Mutations in a nanobody against an IDEAL domain-containing protein

The target is an IDEAL domain-containing protein from Metabacillus fastidiosus.

Target sequence: MSQNFIVMKPFAHQIDCFCPDSIHAELLTINKQDIIKMTNECKFVDNNGWYSLIIINDESSFYIANEDLDMYVKQEKIISVLDIELKINYLKFSINQSLDKHDKVSFLKFTKELNDLRVFNTILNTM

Starting nanobody, numbered sequentially along the chain: QVQLVESGGGLVQPGGSLRLSCAASGFTFRYYSMNWYRQVPGQGLEWVTSISISGKTKYADSVKGRFTVSRDNPKSTVSLQMNSLKPEDTGVYYCMARVRGIPGLEHWGQGTQVTVSS

Predicted structure:
């Protein structure tokens, strides 16, 4: 199942060239709210592991090491569309529970977290 | 098997027009930028034009205003409309598909001859 990701924080990614001197490697700036679409196309590169073909904003495509994608997820630079949707649903449920329990501290905490995700609503609605 | 097959070349008089086509198979065409290069007799390989996956185009100065590149993703084809042809445009035209980030991801066609001559 292919995954789409939303960029949470800006970062730079070095597109590998596999050239002997690495002088032709390209540094790509990836911005908050950029959309990364993972294709099903992958290739194994000796001594470097698995690479996947991704598309950013329907404008550029390149292969990226799966280890780099995993690192960006772990660093919270990107989040899968599935995970952000699950987080929104969890927050909505938790807000309702805090109201039922009259737990004002939890209500304010979860409401703030949900509001901080509001910037991604347009992207999620178009997906 | 990855394959790029150019067609549409031939002999044409100066000022004439030709339309080249490149049919792609064996890879997911819409993920690749497509490029046209030409080999001019007695000279090296020369870049002519590129079209990105989003359809943005770039042209060599020598062909701007005369050549138009287009792509048809459902049909996996890229086309080059060549107008106002000059003898200097004579050469073998190659299409090339490219994706960055992994070695050996340039796919080349075998070329089609264009001859502009009176």
């Amino acid at each position: 199942m292919s995954q789409n990701f939303i960029v949470m924080k800006p970062f730079a990614h070095q597109i590998d060239c596999f050239c002997p001197d690495s002088i032709h490697a390209e540094l790509l700036t990836i911005n908050k709210q950029d959309i990364i679409k993972m294709t099903n196309e992958c290739k194994f590169v000796d001594n470097n592991g698995w690479y996947s073909l991704i598309i950013i904003n329907d404008e550029s495509s390149f292969y990226i090491a799966n280890e780099d994608l995993d690192m960006y997820v772990k660093q919270e630079k990107i989040i899968s569309v599935l995970d952000i949707e699950l987080k929104i649903n969890y927050l909505k449920f938790s807000i309702n529970q805090s109201l039922d329990k009259h737990d004002k501290v939890s209500f304010l905490k979860f409401t703030k977290e949900l509001n901080d995700l509001r910037v991604f609503n347009t992207i999620l609605n178009t997906m | 098997q990855v394959q790029l097959v150019e067609s549409g070349g031939g002999l044409v008089q100066p000022g004439g027009s030709l339309r080249l086509s490149c049919a792609a198979s064996g890879f997911t065409f819409r993920y690749y930028s497509m490029n046209w290069y030409r080999q001019v007799p007695g000279q090296g390989l020369e870049w002519v034009t590129s079209i990105s996956i989003s359809g943005k185009t770039k042209y060599a100065d020598s062909v701007k205003g005369r050549f138009t590149v287009s792509r048809d993703n459902p049909k996996s084809t890229v086309s080059l409309q060549m107008n106002s042809l000059k003898p200097e445009d004579t050469g073998v035209y190659y299409c090339m598909a490219r994706v960055r980030g992994i070695p050996g991801l340039e796919h080349w066609g075998q070329g089609t001859q264009v001859t502009v001559s009176s």

Nothing here is measured in a lab: every structure and every effect is a computed prediction.

Round 1 applies S33D to the binder's CDR1, and it is predicted to benefit binding. Neither serine nor aspartate makes a lasting contact with the target, so the contacts don't explain the gain. This variant becomes the parent, the best design so far and the base for further mutation.

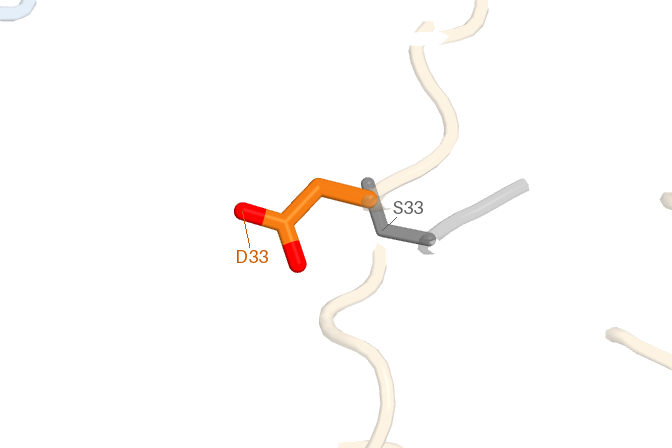
S33D, with the old side chain gray and the new one orange; target residues are blue in close-ups, but none is near enough to appear here. Dashes in these pictures mark polar contacts in a single prediction; the description keeps to bonds found in a majority of the models.

When round 2 introduces R98T+E106N into CDR3, predicted binding improves. Position 98 has no stable target contact before or after, while N106, unlike the glutamate, hydrogen bonds to the backbone of target F18. Elsewhere, binder N35 gains a hydrogen bond to target H24, and framework residues Y37 and W47 settle against target P20 and I23, respectively. Neither mutation can be credited alone, and both carry forward.

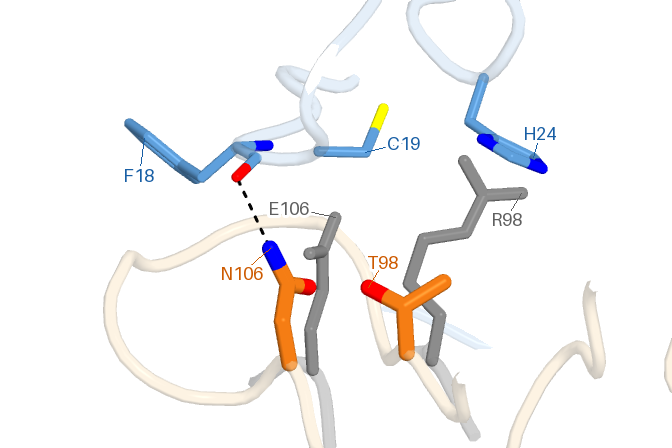
R98T+E106N with target F18, C19 and H24.

In round 3, the T98L+L105G variant is predicted to outperform the parent. L98 reaches target C17 and H24, which threonine did not, while G105 gives up the old leucine's contacts with target K43 and Y63. Target H24 also trades hydrogen bonds with binder N35 and S50 for one with Y37. The new hydrophobic contact at 98 plausibly helps, though glycine's flexibility could contribute too. Both mutations join the parent.

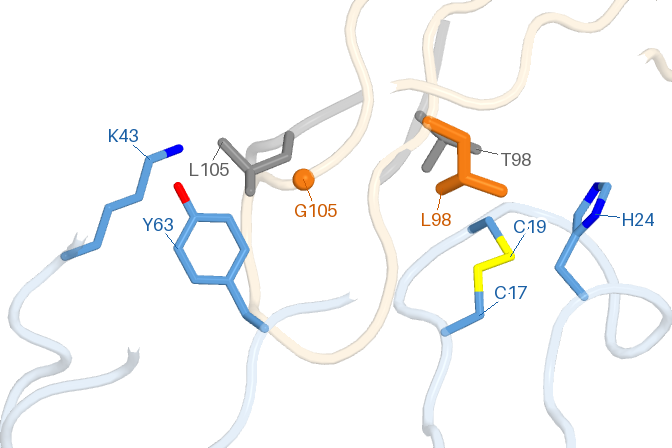
T98L+L105G with target C17, C19, H24, K43 and Y63.

Under R100A in round 4, predicted binding is impaired. The parent's CDR3 arginine lies against target I15, C17 and H24, hydrogen bonds to the H24 backbone and forms a salt bridge with E26. Alanine, short and uncharged, keeps only the backbone-to-backbone hydrogen bond with target Y63. Binder Y37 also loses interactions with target P20, D21 and H24, suggesting that the effect spreads beyond the loop. The parent keeps R100.

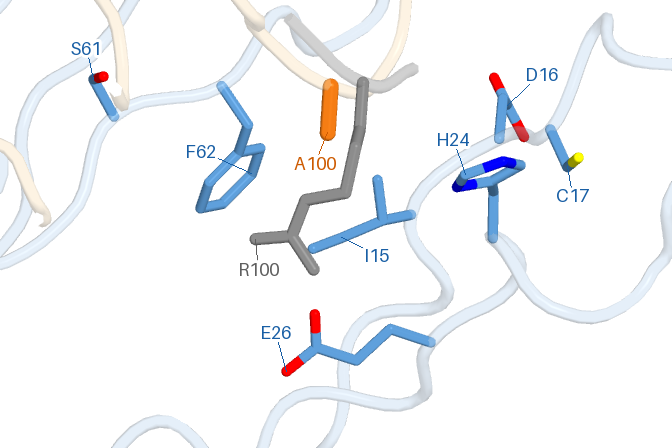
R100A with target residues including I15, C17, H24 and E26.

Round 5 applies R100S, which is predicted to be detrimental to binding. Again only the backbone bond to target Y63 survives at this position, and binder Y37 loses its hydrogen bond to target H24. A small hydroxyl apparently cannot replace arginine's reach and charge, and the mutation is dropped.

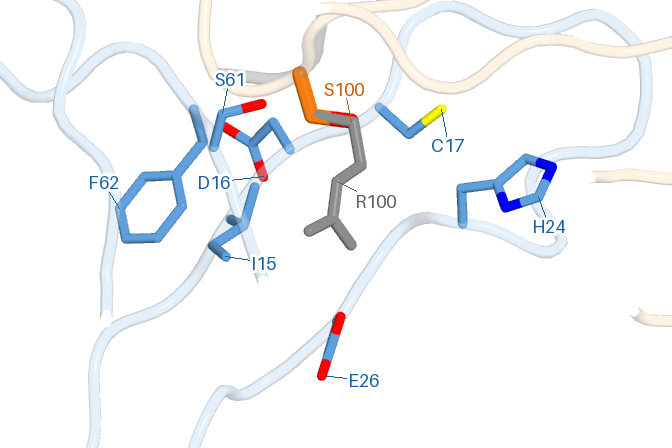
R100S with target residues including I15, C17, H24 and E26.

When T28R+R100L goes into the parent in round 6, modelled binding weakens. In CDR1, R28 replaces threonine's hydrogen bond to target E41 with a salt bridge. L100 retains contact with target I15 and the Y63 backbone but loses C17, H24 and E26, while binder Y31 and Y37 also shed contacts. Given the single mutations at 100, losing that arginine is the likely cause. Neither change is kept.

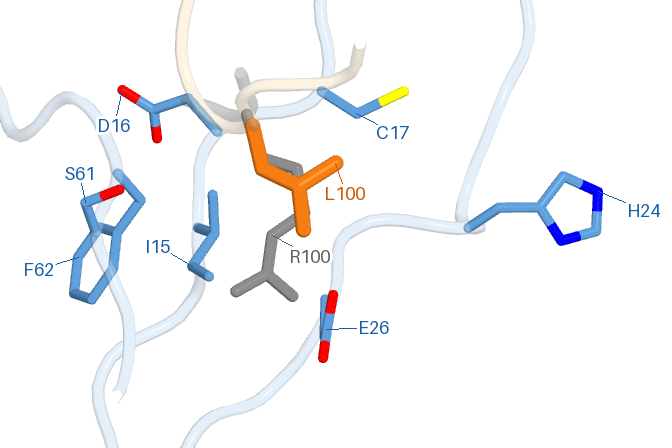
R100L with target residues including I15, H24 and E26.

Round 7's L98Y+R100L variant is predicted to perform far worse than the parent. Y98 fails to hold leucine's contacts with target C17 and H24, and L100 again keeps only target I15 and the Y63 backbone bond. Binder Y37 loses interactions with target P20, D21 and H24. The drop is larger than with T28R+R100L, which suggests that a bulky ring fits poorly at 98. The parent stands.

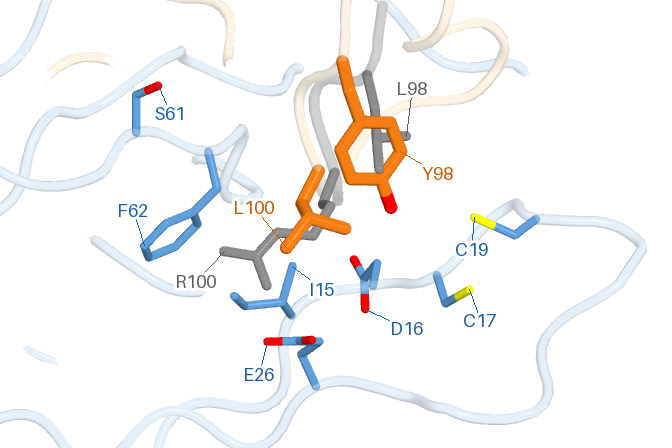
L98Y+R100L with target residues including I15, C17, C19 and E26.

With S54N in round 8, predicted binding is preserved. The CDR2 serine only grazes target D58 and E59, whereas the longer asparagine rests against E59. That closer contact brings no clear advantage, so S54 stays.

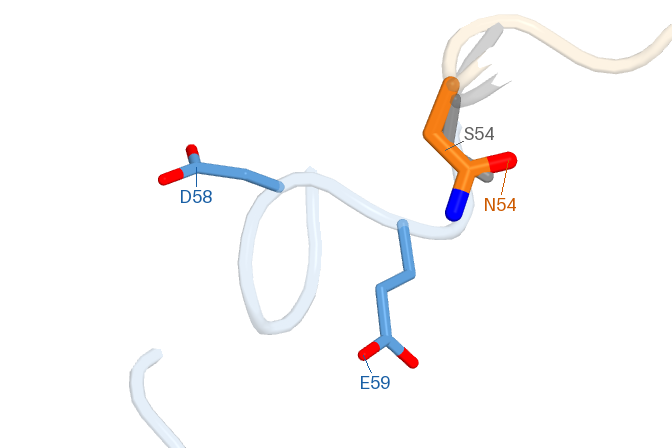
S54N with target D58 and E59.

Round 9 applies T28Y, predicted to be neutral for binding. Threonine's hydrogen bond to target E41 gives way to tyrosine lying against that residue, and binder Y31 loses its own E41 contact. The gains and losses may roughly cancel, or this position may contribute little. T28 remains.

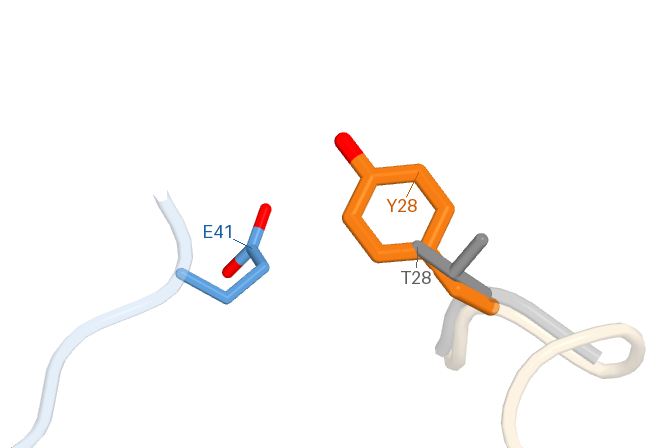
T28Y with target E41.

Introducing I53Y+N106E in round 10 leaves predicted binding essentially unchanged. In CDR2, isoleucine touches target E59, S60 and S61; the larger tyrosine drops S60 but adds I55 and D58. E106 loses asparagine's bond to the target F18 backbone and only brushes F18 and C19, while binder R100 slips off target C17. The mutations could each be tolerated or could offset one another, and neither is adopted.

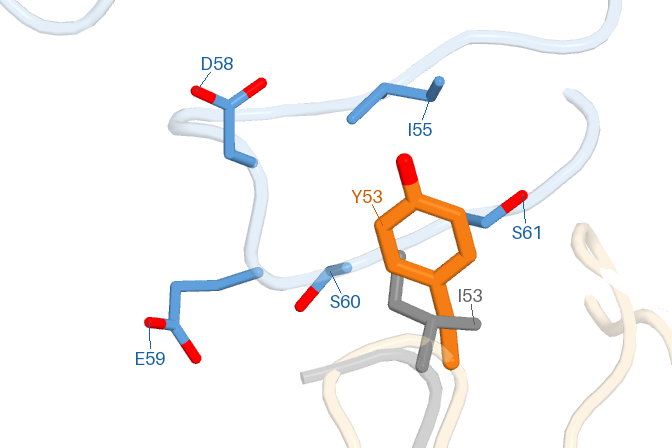
I53Y with target I55, D58, E59, S60 and S61.

In round 11, the I102T variant is predicted to perform on par with the parent. Threonine, branched like isoleucine, keeps this CDR3 position against target K43, V45, Y51 and Y63. Its hydroxyl and the backbone of binder P103 both gain hydrogen bonds to target K43, and binder V99 picks up target F62. The added interactions may only make up for a smaller hydrophobic surface. I102 stays.

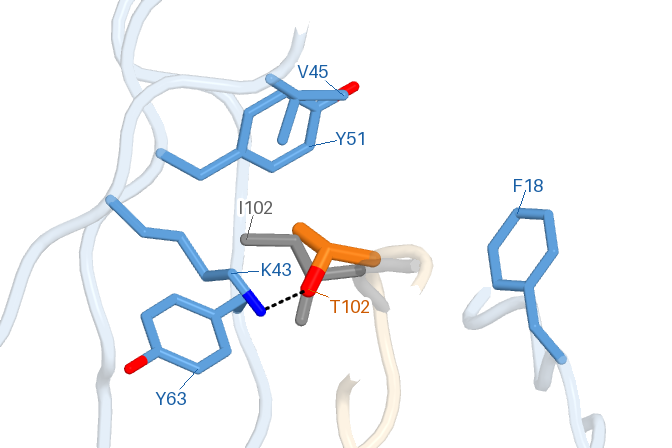
I102T with target F18, K43, V45, Y51 and Y63.

Computed binding under N106F, in round 12, is preserved. Phenylalanine cannot make asparagine's side-chain hydrogen bond to the target F18 backbone, but it lies against F18 and C19 instead. Nonpolar contact seems an adequate substitute on this target loop. The parent retains N106.

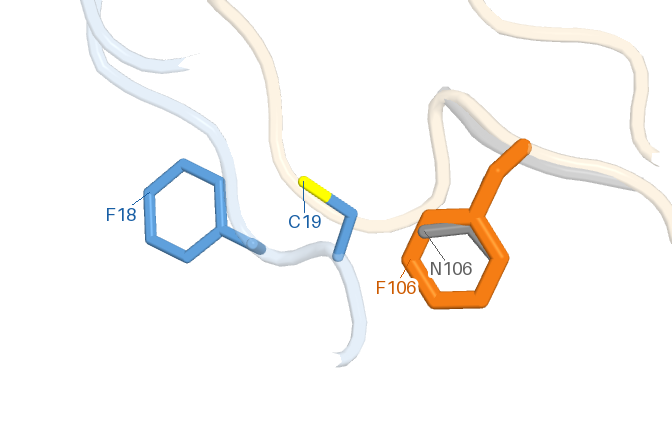
N106F with target F18 and C19.

Applied in round 13, R100M is predicted to hurt binding. Although long and flexible, methionine keeps just the backbone bond to target Y63, and binder Y37 again loses interactions with target P20, D21 and H24. Length alone appears insufficient without arginine's charged, hydrogen-bonding tip. The mutation is discarded.

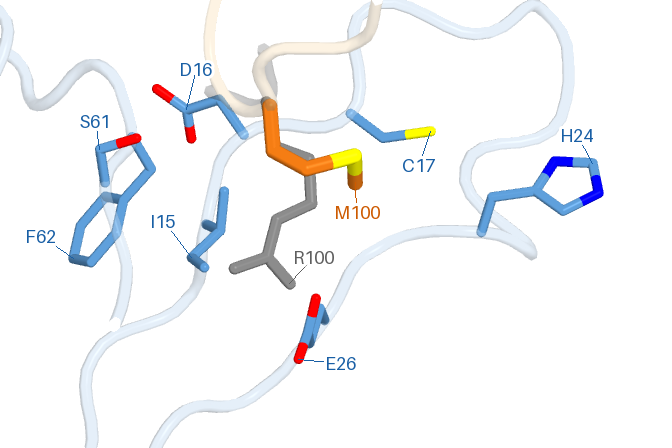
R100M with target residues including I15, C17, H24 and E26.

When round 14 introduces L98G+N106E, predicted binding weakens sharply. Glycine has no side chain to meet target C17 and H24, and binder Y37 loses its hydrogen bond to target D21. E106 bonds to the backbone of target C19 in place of F18. Since N106E was part of a neutral pair in round 10, L98G is the likelier cause, though it is not tested alone. The parent is unchanged.

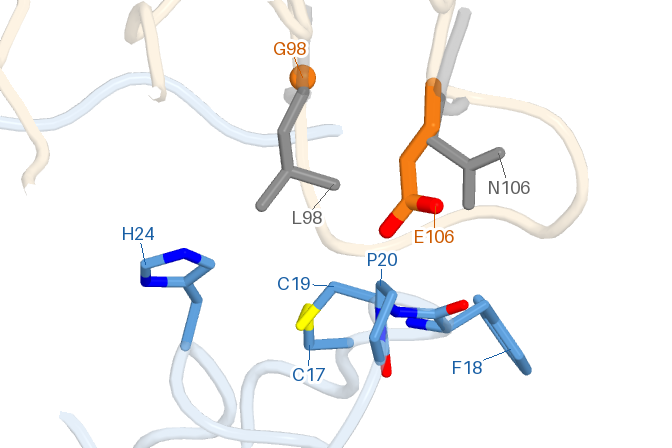
L98G+N106E with target C17, F18, C19, P20 and H24.

Round 15's N35L+I53W variant is predicted to fare worse than the parent. L35 presses against target H24, which asparagine only skimmed. W53 gives up target S60 and S61, adds I55 and D58, and hydrogen bonds to the E59 backbone. Meanwhile, binder Y37 loses its bond to target H24, and binder W47 leaves target I23. These framework losses may outweigh the gains, but either mutation could be responsible. Both are dropped.

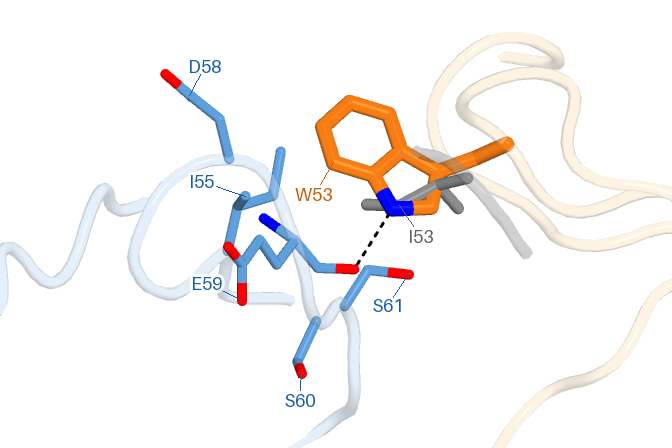
I53W with target I55, D58, E59, S60 and S61.

Under I53T+L98Q in round 16, predicted binding is severely impaired. The smaller T53 makes only glancing contact with target E59 and S61, and Q98 keeps target H24 but loses C17. Binder N35 regains a hydrogen bond to target H24, while binder Y37 loses its bonds to target D21 and H24. A polar amide may be a poor replacement for leucine, although the thinner contact at 53 could also matter. Neither carries forward.

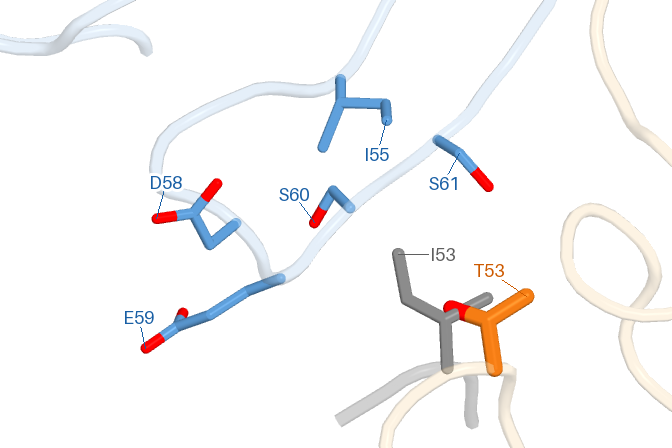
I53T with target I55, D58, E59, S60 and S61.

Round 17 applies R100A+N106Y, which is predicted to be detrimental. A100 again holds only the backbone bond to target Y63, and Y106 exchanges the bond to target F18 for contact with C19. The outcome resembles R100A alone, suggesting that tyrosine does not compensate for the missing arginine. The parent stands.

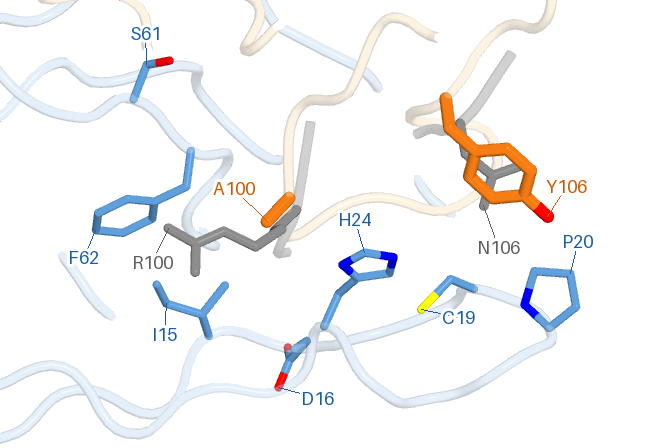
R100A+N106Y with target residues including I15, C19, P20 and H24.

When I53L+L98G enters the parent in round 18, modelled binding is greatly weakened. The binder's new L53 keeps target E59 and S60 and swaps S61 for I55, a modest shift. G98 again loses target C17 and H24, and binder Y37 its bond to target D21. Both pairs containing L98G fall steeply, pointing to the loss of L98 as the probable cause. The pair is not kept.

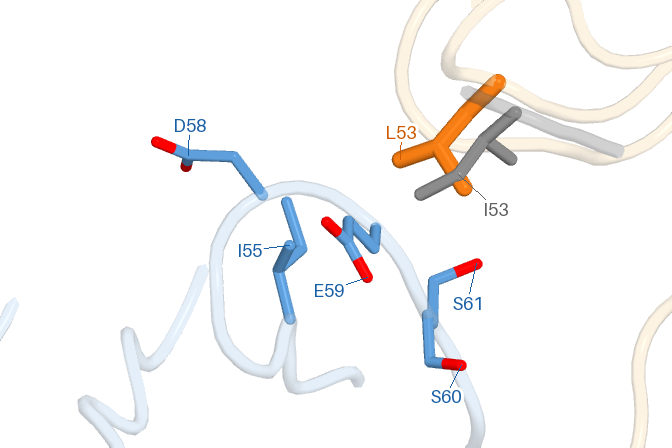
I53L with target I55, D58, E59, S60 and S61.

The best design overall is the round 3 variant, which differs from the start by S33D+R98L+L105G+E106N. It is predicted to bind far better than the start, with a confidently modelled interface.

Final sequence: QVQLVESGGGLVQPGGSLRLSCAASGFTFRYYDMNWYRQVPGQGLEWVTSISISGKTKYADSVKGRFTVSRDNPKSTVSLQMNSLKPEDTGVYYCMALVRGIPGGNHWGQGTQVTVSS

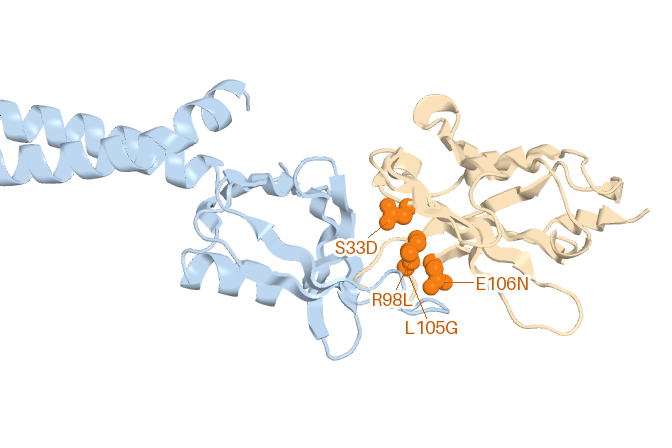
The final complex, with the target pale blue, the binder pale orange and side chains that differ from the start as orange spheres.

For this target, the predictions favor a CDR3 built around R100 and L98. Arginine combines contact along target I15, C17 and H24 with a salt bridge to E26, and alanine, serine and methionine each do worse. Position 98 appears to need a medium-sized hydrophobic side chain against target C17 and H24, though all the evidence comes from paired mutations. The favored interface also uses framework Y37 against target P20, D21 and H24, framework W47 against target I23, and CDR1 Y31 against target T39, E41, L53 and I55, none of these binder residues being tested by mutation. Aspartate is preferred to serine at binder position 33 for no evident contact reason.

There is more latitude elsewhere in the binder: threonine or tyrosine at 28, serine or asparagine at 54, isoleucine or threonine at 102, and asparagine or phenylalanine at 106 come out about equal. The predictions argue against replacing R100, putting glycine, glutamine or tyrosine at 98, or adding local contacts at the expense of Y37's hydrogen bonds to the target loop.